# A minibinder against a Heliothinae peptidase S1 domain

The target is a peptidase S1 domain-containing protein from Heliothinae.

Target sequence: MGGRDAIEVDYPYIVKLELQTVMYRVPKIIKNEHICTAGVLTPTWTLTAAHCLTLKTKKVRKLISMVITIRYGTLENSTTSNILYAITHPAYRLTTDRIQNDIGLLKTEAIPLAQYARVSALDFATMVGQEAALTGFGLTNNAEGVVGDARWVNKPLQILDVVIVRCDRDKSVMKPSMCLARRCDKSAGMCPGDSGGPMIHASGIVGVNSLGPSELGTLCLMKSTDPVYDTAEVTPISPFIDWITDTTNKDDDDVLY

Starting binder: GKRKPTIQEMIIVRFYLIQIVSLLKVLIEEELIEKEKAERIVKSFKEEFKKAVLNGDAEEIKEFVKKFVEEQVNDQFIDYFEELLLNN

Predicted starting complex, target first:
């Protein structure tokens, strides 16, 4: 997403889901690739989009493994947390032309932060006309995602200001969804790797980035003629508050309040 | 005519592309492939995917992406590198 740079101390809970390819030699070779954005709710629970949980830790060859991790911290001083397991929403469905309940949770080793994400209980249906911000570590309007490009490693978190609008029911492919319009004079939108990132409102997190007008990054470089439906569809938080609360409270951890 | 990829196609292709790029970075570090060749592989994958979208259905595109990963990443190339490490 090609918005504005975030101030790092304002959003420490917005983190990266990464694919780490490890070649087991002496010394080990470790290369990282960005998958999705996520929001840390508690020291051990992280929120993202369900479709972001498609890749899993696996052995590719005898000496090569692919490991899924959460990266947190600042651009200059980051570290990773191991993912213990992932939970997609029980009603998550992905078909050829529709995505439903695109929300998921990750149980991780501890992620100590100065501030954690706080979900909003506001009913998303009442939010039309209100201002919000999309956040993400995805591509920045250039699809050059070239091998070895340092822009992925040193890219600050992006913020894109939006206004919540009514969805066109004939064009929306998500359920439930929030639809967005860009604030004027912006050519930026949601791009590959922004998925899973929080949508921020004054009341807290109100959405999870799900789908943008991205096709292998090419749409990030080209402005659509329809800014309402070419920006993003976002999974609203409010229908899932009970699921989030129930899932995260199973560990005797009640930090969600 | 030119159509948009489906939601499934976008997700499948993106996650295969993530895996291809991550593996290529490791191979570049070991000098088993030149960076310029790796970039051409990624570009070719994107171009062949666009052709498959225009001419295929979802199952055909899934199969194309699987075959492309297997052919372009080259299992023998990876096996050769692993064998080299085991013998040195």
């Amino acid at each position: 997403m090609g918005g504005r740079d975030a101030i790092e101390v304002d959003y420490p809970y917005i983190v990266k889901l990464e694919l780490q390819t490890v070649m087991y030699r002496v010394p080990k070779i470790i290369k990282n690739e960005h998958i999705c954005t996520a929001g840390v709710l508690t020291p051990t629970w992280t929120l993202t989009a369900a479709h972001c949980l498609t890749l899993k830790t696996k052995k590719v060859r005898k000496l090569i493994s692919m490991v899924i991790t959460i990266r947190y911290g600042t651009l200059e001083n980051s570290t990773t947390s191991n993912i213990l397991y992932a939970i997609t929403h029980p009603a998550y469905r992905l078909t050829t032309d529709r995505i439903q309940n695109d929300i998921g949770l990750l149980k991780t080793e501890a992620i100590p932060l100065a501030q954690y994400a706080r979900v909003s209980a506001l009913d998303f249906a009442t939010m039309v006309g209100q201002e919000a911000a999309l956040t993400g570590f995805g591509l920045t309007n250039n699809a050059e995602g070239v091998v070895g490009d340092a822009r992925w490693v040193n890219k600050p978190l992006q913020i894109l200001d939006v206004v919540i609008v009514r969805c066109d029911r004939d064009k929306s492919v998500m359920k439930p969804s929030m639809c967005l319009a860009r604030r004027c004079d912006k050519s930026a939108g949601m791009c590959p790797g922004d998925s899973g990132g929080p949508m921020i409102h004054a009341s807290g997190i109100v959405g999870v980035n799900s789908l943008g007008p991205s096709e292998l990054g090419t749409l990030c470089l080209m402005k659509s003629t329809d800014p309402v439906y070419d920006t993003a569809e976002v999974t609203p938080i409010s229908p899932f508050i009970d699921w989030i609360t129930d899932t995260t409270n199973k560990d005797d951890d009640d930090v969600l309040y | 005519g030119k159509r948009k990829p489906t939601i499934q196609e976008m997700i499948i292709v993106r996650f295969y592309l993530i895996q291809i790029v991550s593996l290529l970075k490791v191979l570049i570090e070991e000098e088993l492939i030149e960076k310029e060749k790796a970039e051409r592989i990624v570009k070719s994958f994107k171009e062949e995917f666009k052709k498959a979208v225009l001419n295929g259905d979802a199952e055909e595109i899934k199969e194309f992406v699987k075959k492309f990963v297997e052919e372009q990443v080259n299992d023998q190339f990876i096996d050769y590198f692993e064998e080299l490490l085991l013998n040195n």

All structures and binding outcomes here come from computation, and none has been measured.

## 1. Pro5Arg + Phe81Ile + Leu86Ile

This variant underperforms the starting binder in silico, so the latter remains the parent, the design on which the next step builds. Binder Pro5, Phe81 and Leu86 rest against target Glu215, Met23 and Leu63, respectively, and none of their replacements finds a stable partner. Even arginine fails to pair with the nearby glutamate. Lost packing is a plausible cause, though no single mutation can be blamed.

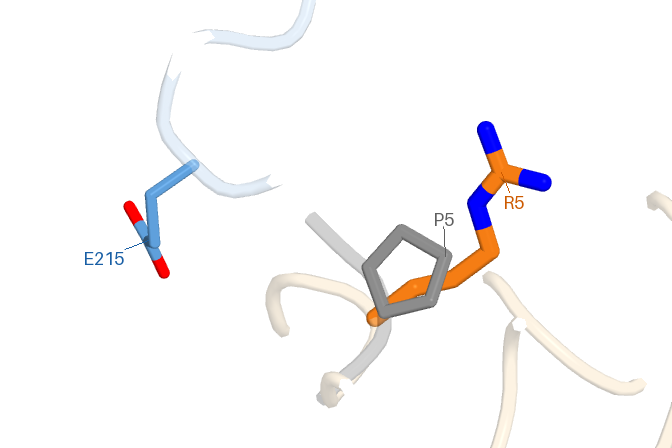
Pro5Arg beside target Glu215, with the old side chain in gray, the new one in orange and target residues in blue. Here and below, any dashes link polar atoms that lie close in one sampled model; some don't hold up in repeat predictions, and the text doesn't count them.

## 2. Arg14Met + Leu24Met + Leu85Ile

These mutations are predicted to destabilize the complex. Arg14, in the binder's first helix, hydrogen-bonds to the backbone of target Ile35 and lies against Pro192. Methionine has no side-chain donor and meets target Leu216 instead. Binder position 24 is marginal to the interface, and Ile85 retains the contacts of Leu85, which makes the lost hydrogen bond the likeliest explanation.

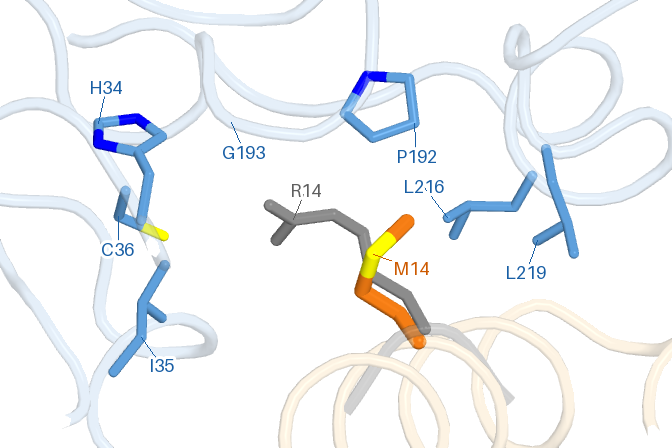
Arg14Met among target residues including Ile35, Pro192 and Leu216.

## 3. Ile7Leu + Arg14Lys + Glu29Ser + Val42Thr

In silico, the combination underperforms the parent. Binder Leu7 keeps the backbone hydrogen bond to target Thr96 but exchanges the nonpolar Ile99, Val173 and Leu211 for Asp97 and Arg98. Binder Lys14 preserves the charge without the bond to target Ile35, suggesting that arginine's reach and geometry matter. Ser29 reduces a salt bridge with target Lys31 to a hydrogen bond, and Thr42 gives up a faint contact with target Val147. Any of these changes could contribute.

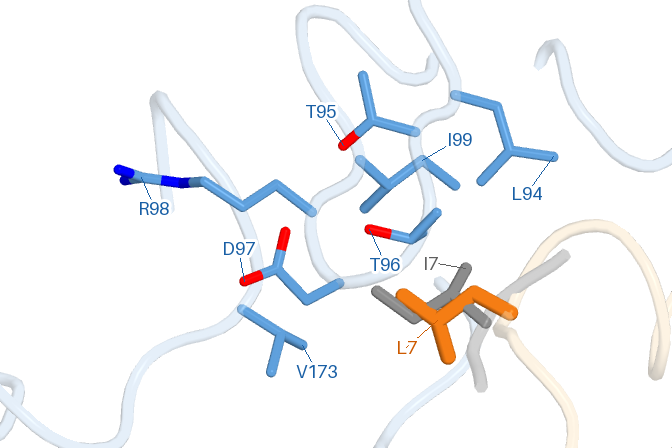
Ile7Leu near target Thr96, Asp97, Arg98, Ile99 and Val173.

## 4. Phe15His + Leu32Gln + Asn87Gly

The variant outperforms the parent in silico and replaces it. Phe15, in the first helix, packs against target Ile35, His51, Thr54 and Leu55. Histidine keeps the Leu55 contact and adds a hydrogen bond to the His51 backbone, so a polar ring may suit this partly polar site. In the binder's loops, Gln32 has no persistent partner and Gly87 only grazes target Lys58. His15 is the apparent source of the gain, but it is not tested alone.

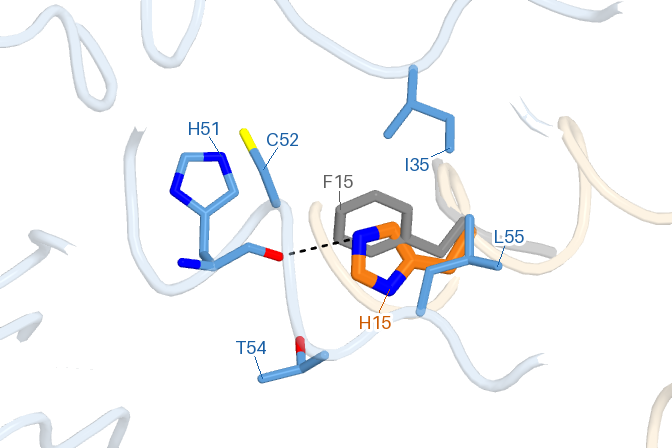
Phe15His with target Ile35, His51, Thr54 and Leu55.

## 5. Glu30Arg

This mutation is predicted to destabilize the complex severely, and no reliable binding arrangement emerges. In the parent, Glu30 of the first helix forms a salt bridge with target Arg25 while touching Met23 and Ile29. Reversing the charge presumably turns that attraction into repulsion.

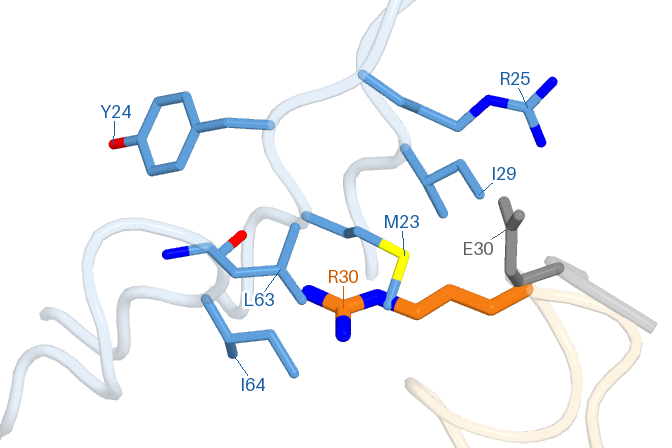
Glu30Arg, superimposed on the parent's pose, near target Met23, Arg25 and Ile29.

## 6. Glu29Val

Valine underperforms glutamate in silico. It still touches target Ile29 but cannot form the salt bridge with target Lys31. Elsewhere, the backbone bond between binder Ile7 and target Thr96 also disappears. Together with the earlier serine variant, this suggests that the position benefits from a negative charge.

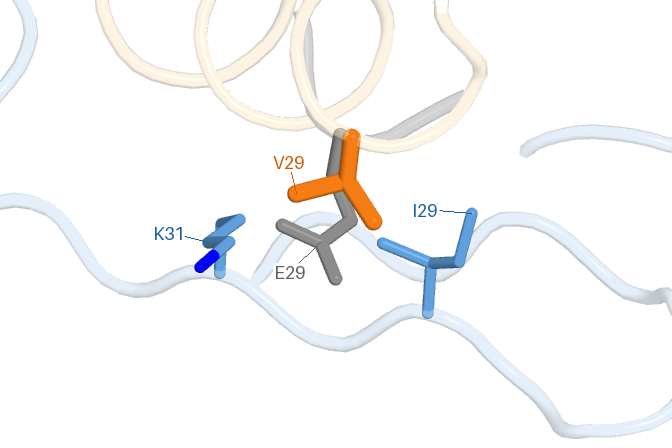
Glu29Val beside target Ile29 and Lys31.

## 7. Thr6Ile + Ile18Leu + Ile28Met + Glu29Lys

The variant underperforms heavily in silico and has no dependable pose. In the parent, binder Thr6 touches target Thr96, Ile18 nestles among target Leu19, Glu33, Ile35 and Leu55, and Ile28 brushes target Val147. Lys29 would put a positive charge opposite target Lys31. That repulsion is a reasonable suspect, although the other mutations may share responsibility.

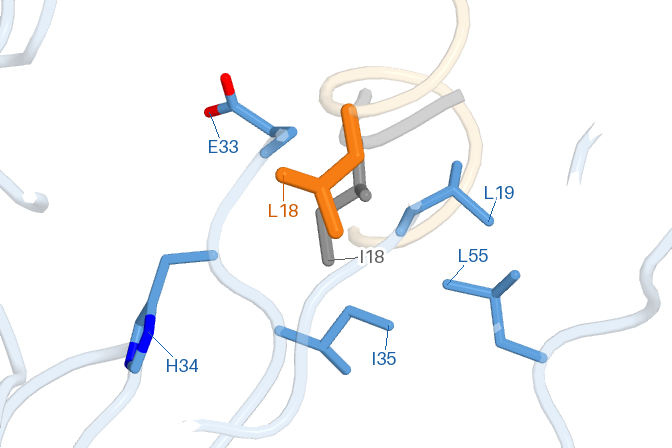
Ile18Leu, overlaid on the parent's pose, among target Leu19, Glu33, Ile35 and Leu55.

## 8. Ile18Val

Shortening this first-helix side chain is predicted to destabilize the complex. Valine still reaches target Leu19 and Glu33 but falls short of Ile35 and Leu55. Isoleucine's extra carbon appears to fill useful hydrophobic space, and new contacts by binder Ile7 and Arg14 do not compensate.

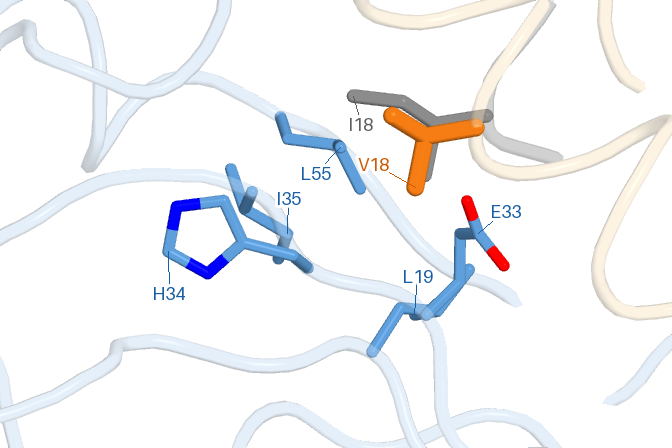
Ile18Val facing target Leu19, Glu33, Ile35 and Leu55.

## 9. Gln19Glu + Ser22Glu + Ala38Lys

A large destabilization is predicted, with no trustworthy pose. In the parent, binder Gln19 touches target Leu55 and hydrogen-bonds to the Lys56 backbone, Ser22 sits loosely by target Leu19, Thr21, Glu33 and Met66, and Ala38 meets target Val147. All the replacements are charged. Burying them near nonpolar groups could be costly, and binder Glu22 may also repel target Glu33.

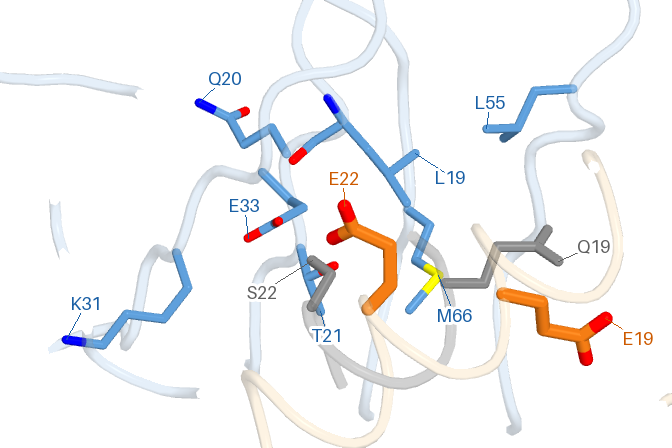
Gln19Glu + Ser22Glu, placed on the parent's pose, near target Leu19, Thr21, Glu33, Leu55 and Met66.

## 10. Glu30Ile + Ala38Val + Tyr80Glu + Leu84Ser

This set underperforms the parent by a wide margin in silico. The binder shifts, and its Ile30 keeps the glutamate's packing partners but loses the salt bridge to target Arg25. Val38, in the second helix, no longer meets target Val147. In the fourth helix, Tyr80 has been covering target Val60, Arg61 and Ile64, and Leu84 target Lys58 and Met66, but their polar replacements hold none of these. The loss probably has several sources.

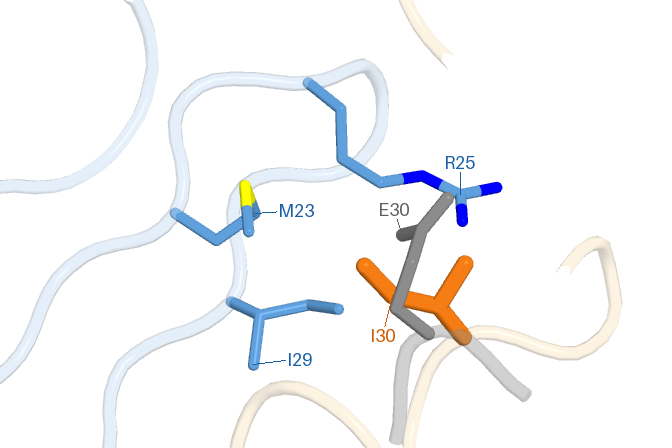
Glu30Ile with target Met23, Arg25 and Ile29.

## 11. Gln8Leu

Leucine is predicted to destabilize the complex. Near the start of the first helix, it retains glutamine's contacts with target Leu94 and Thr95 and adds Thr96, so local packing does not explain the result. Farther along, binder Ile18 loses touch with target Glu33 and Leu55, which may reflect poorer seating of the helix.

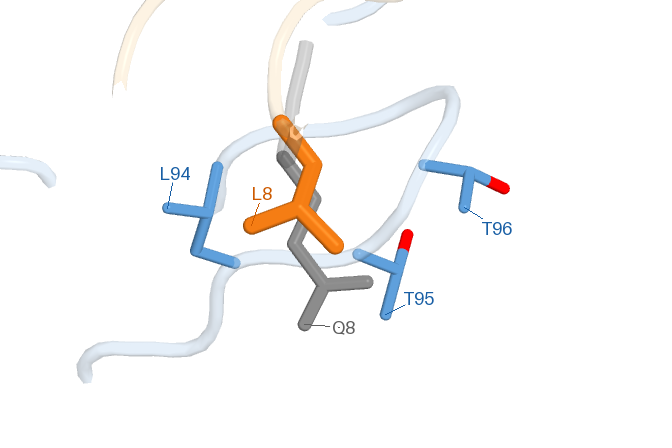
Gln8Leu against target Leu94, Thr95 and Thr96.

## 12. Glu83Lys

The charge reversal underperforms in silico. Glu83, in the fourth helix, only skims target Lys58, Val60 and Arg61, and lysine makes no lasting contact. Because charges act at a distance, this basic patch may favor an acid even without close packing. The backbone bond from binder Ile7 to target Thr96 is also lost.

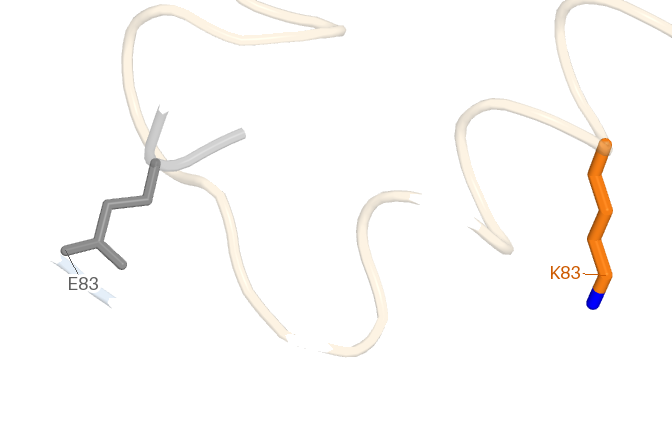
Glu83Lys, with the parent laid onto the new pose and no target residue near enough to draw.

## 13. Glu39Asp

This mutation is predicted to stabilize the complex, and the variant becomes the parent. Glu39, in the second helix, simply leans on target Val147. The shorter aspartate touches Val146 and hydrogen-bonds to the Val147 backbone, as binder Lys35 now does too. With charge unchanged, the benefit probably comes from better placement of the carboxylate against this target loop.

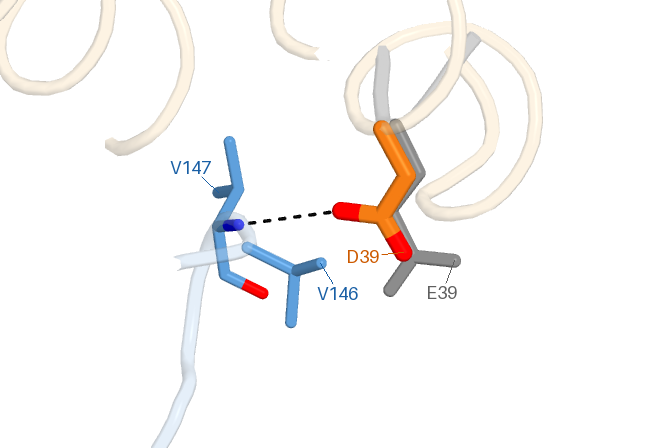
Glu39Asp beside target Val146 and Val147.

## 14. Gln19Met + Ser22Gly + Glu30Asp + Asn74Pro

The variant outperforms the parent in silico and is retained. Binder Met19 trades a hydrogen bond to the target Lys56 backbone for packing against Leu55, Lys58 and Met66, a surface suited to a flexible nonpolar chain. Gly22 has only light contact with the target, while Asp30 preserves the salt bridge to target Arg25. Position 74, in a binder loop, stays clear of the interface. Met19 may supply the gain, but the individual effects are unresolved.

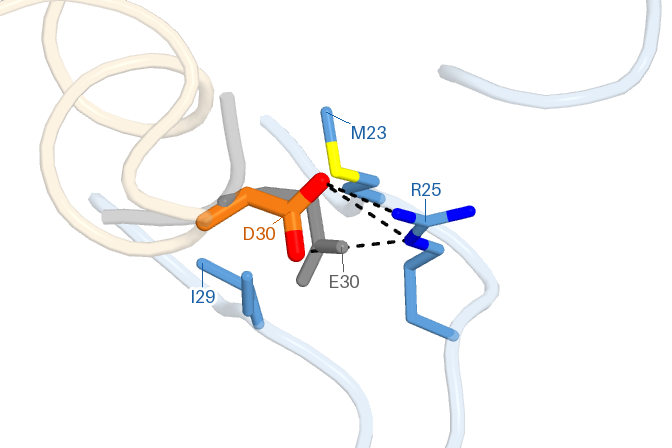
Glu30Asp with target Met23, Arg25 and Ile29.

## The resulting design

The best design carries the mutations of steps 4, 13 and 14. It far outperforms the starting binder in silico, and its interface is predicted with confidence.

Its sequence: GKRKPTIQEMIIVRHYLIMIVGLLKVLIEDEQIEKEKADRIVKSFKEEFKKAVLNGDAEEIKEFVKKFVEEQVPDQFIDYFEELLLGN

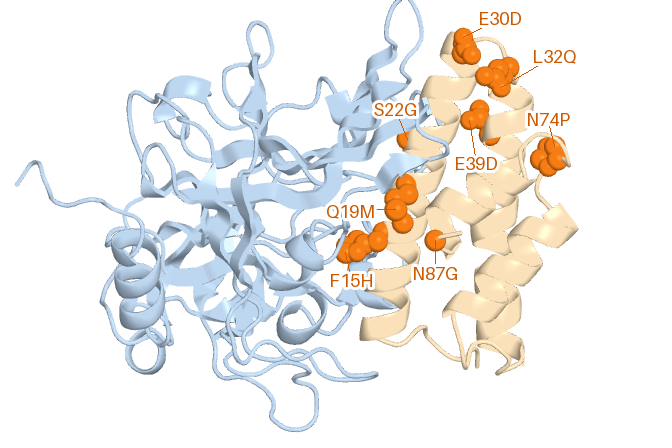
The final complex, with the target in pale blue, the binder in pale orange and side chains that differ from the start as orange spheres.

## What this target wants from a binder

The predictions favor a long first helix with hydrophobic side chains between polar anchors. Binder Ile7 and Ile11 pack near target Leu211, Val26 covers target Met23 and Ile29, and Ile18 fills the space by target Leu19, Ile35 and Leu55. Glutamine is preferred to leucine at position 8.

Acids are favored at binder positions 29 and 30, opposite target Lys31 and Arg25, and at 83, which bridges to target Arg61 in the final model. Binder Asp39 suits the target's Val147 backbone. On the evidence of combined mutations, the predictions also favor Arg14 and His15 for bonds to the target backbone, methionine at 19, a small residue at 22, and large hydrophobic side chains at 80 and 84.

The predictions argue against placing positive charges opposite the target's basic residues, removing the acids at 29 or 30, and shortening Ile18. More tentatively, they discourage acids at 19 and 22 and anything larger than alanine at 38.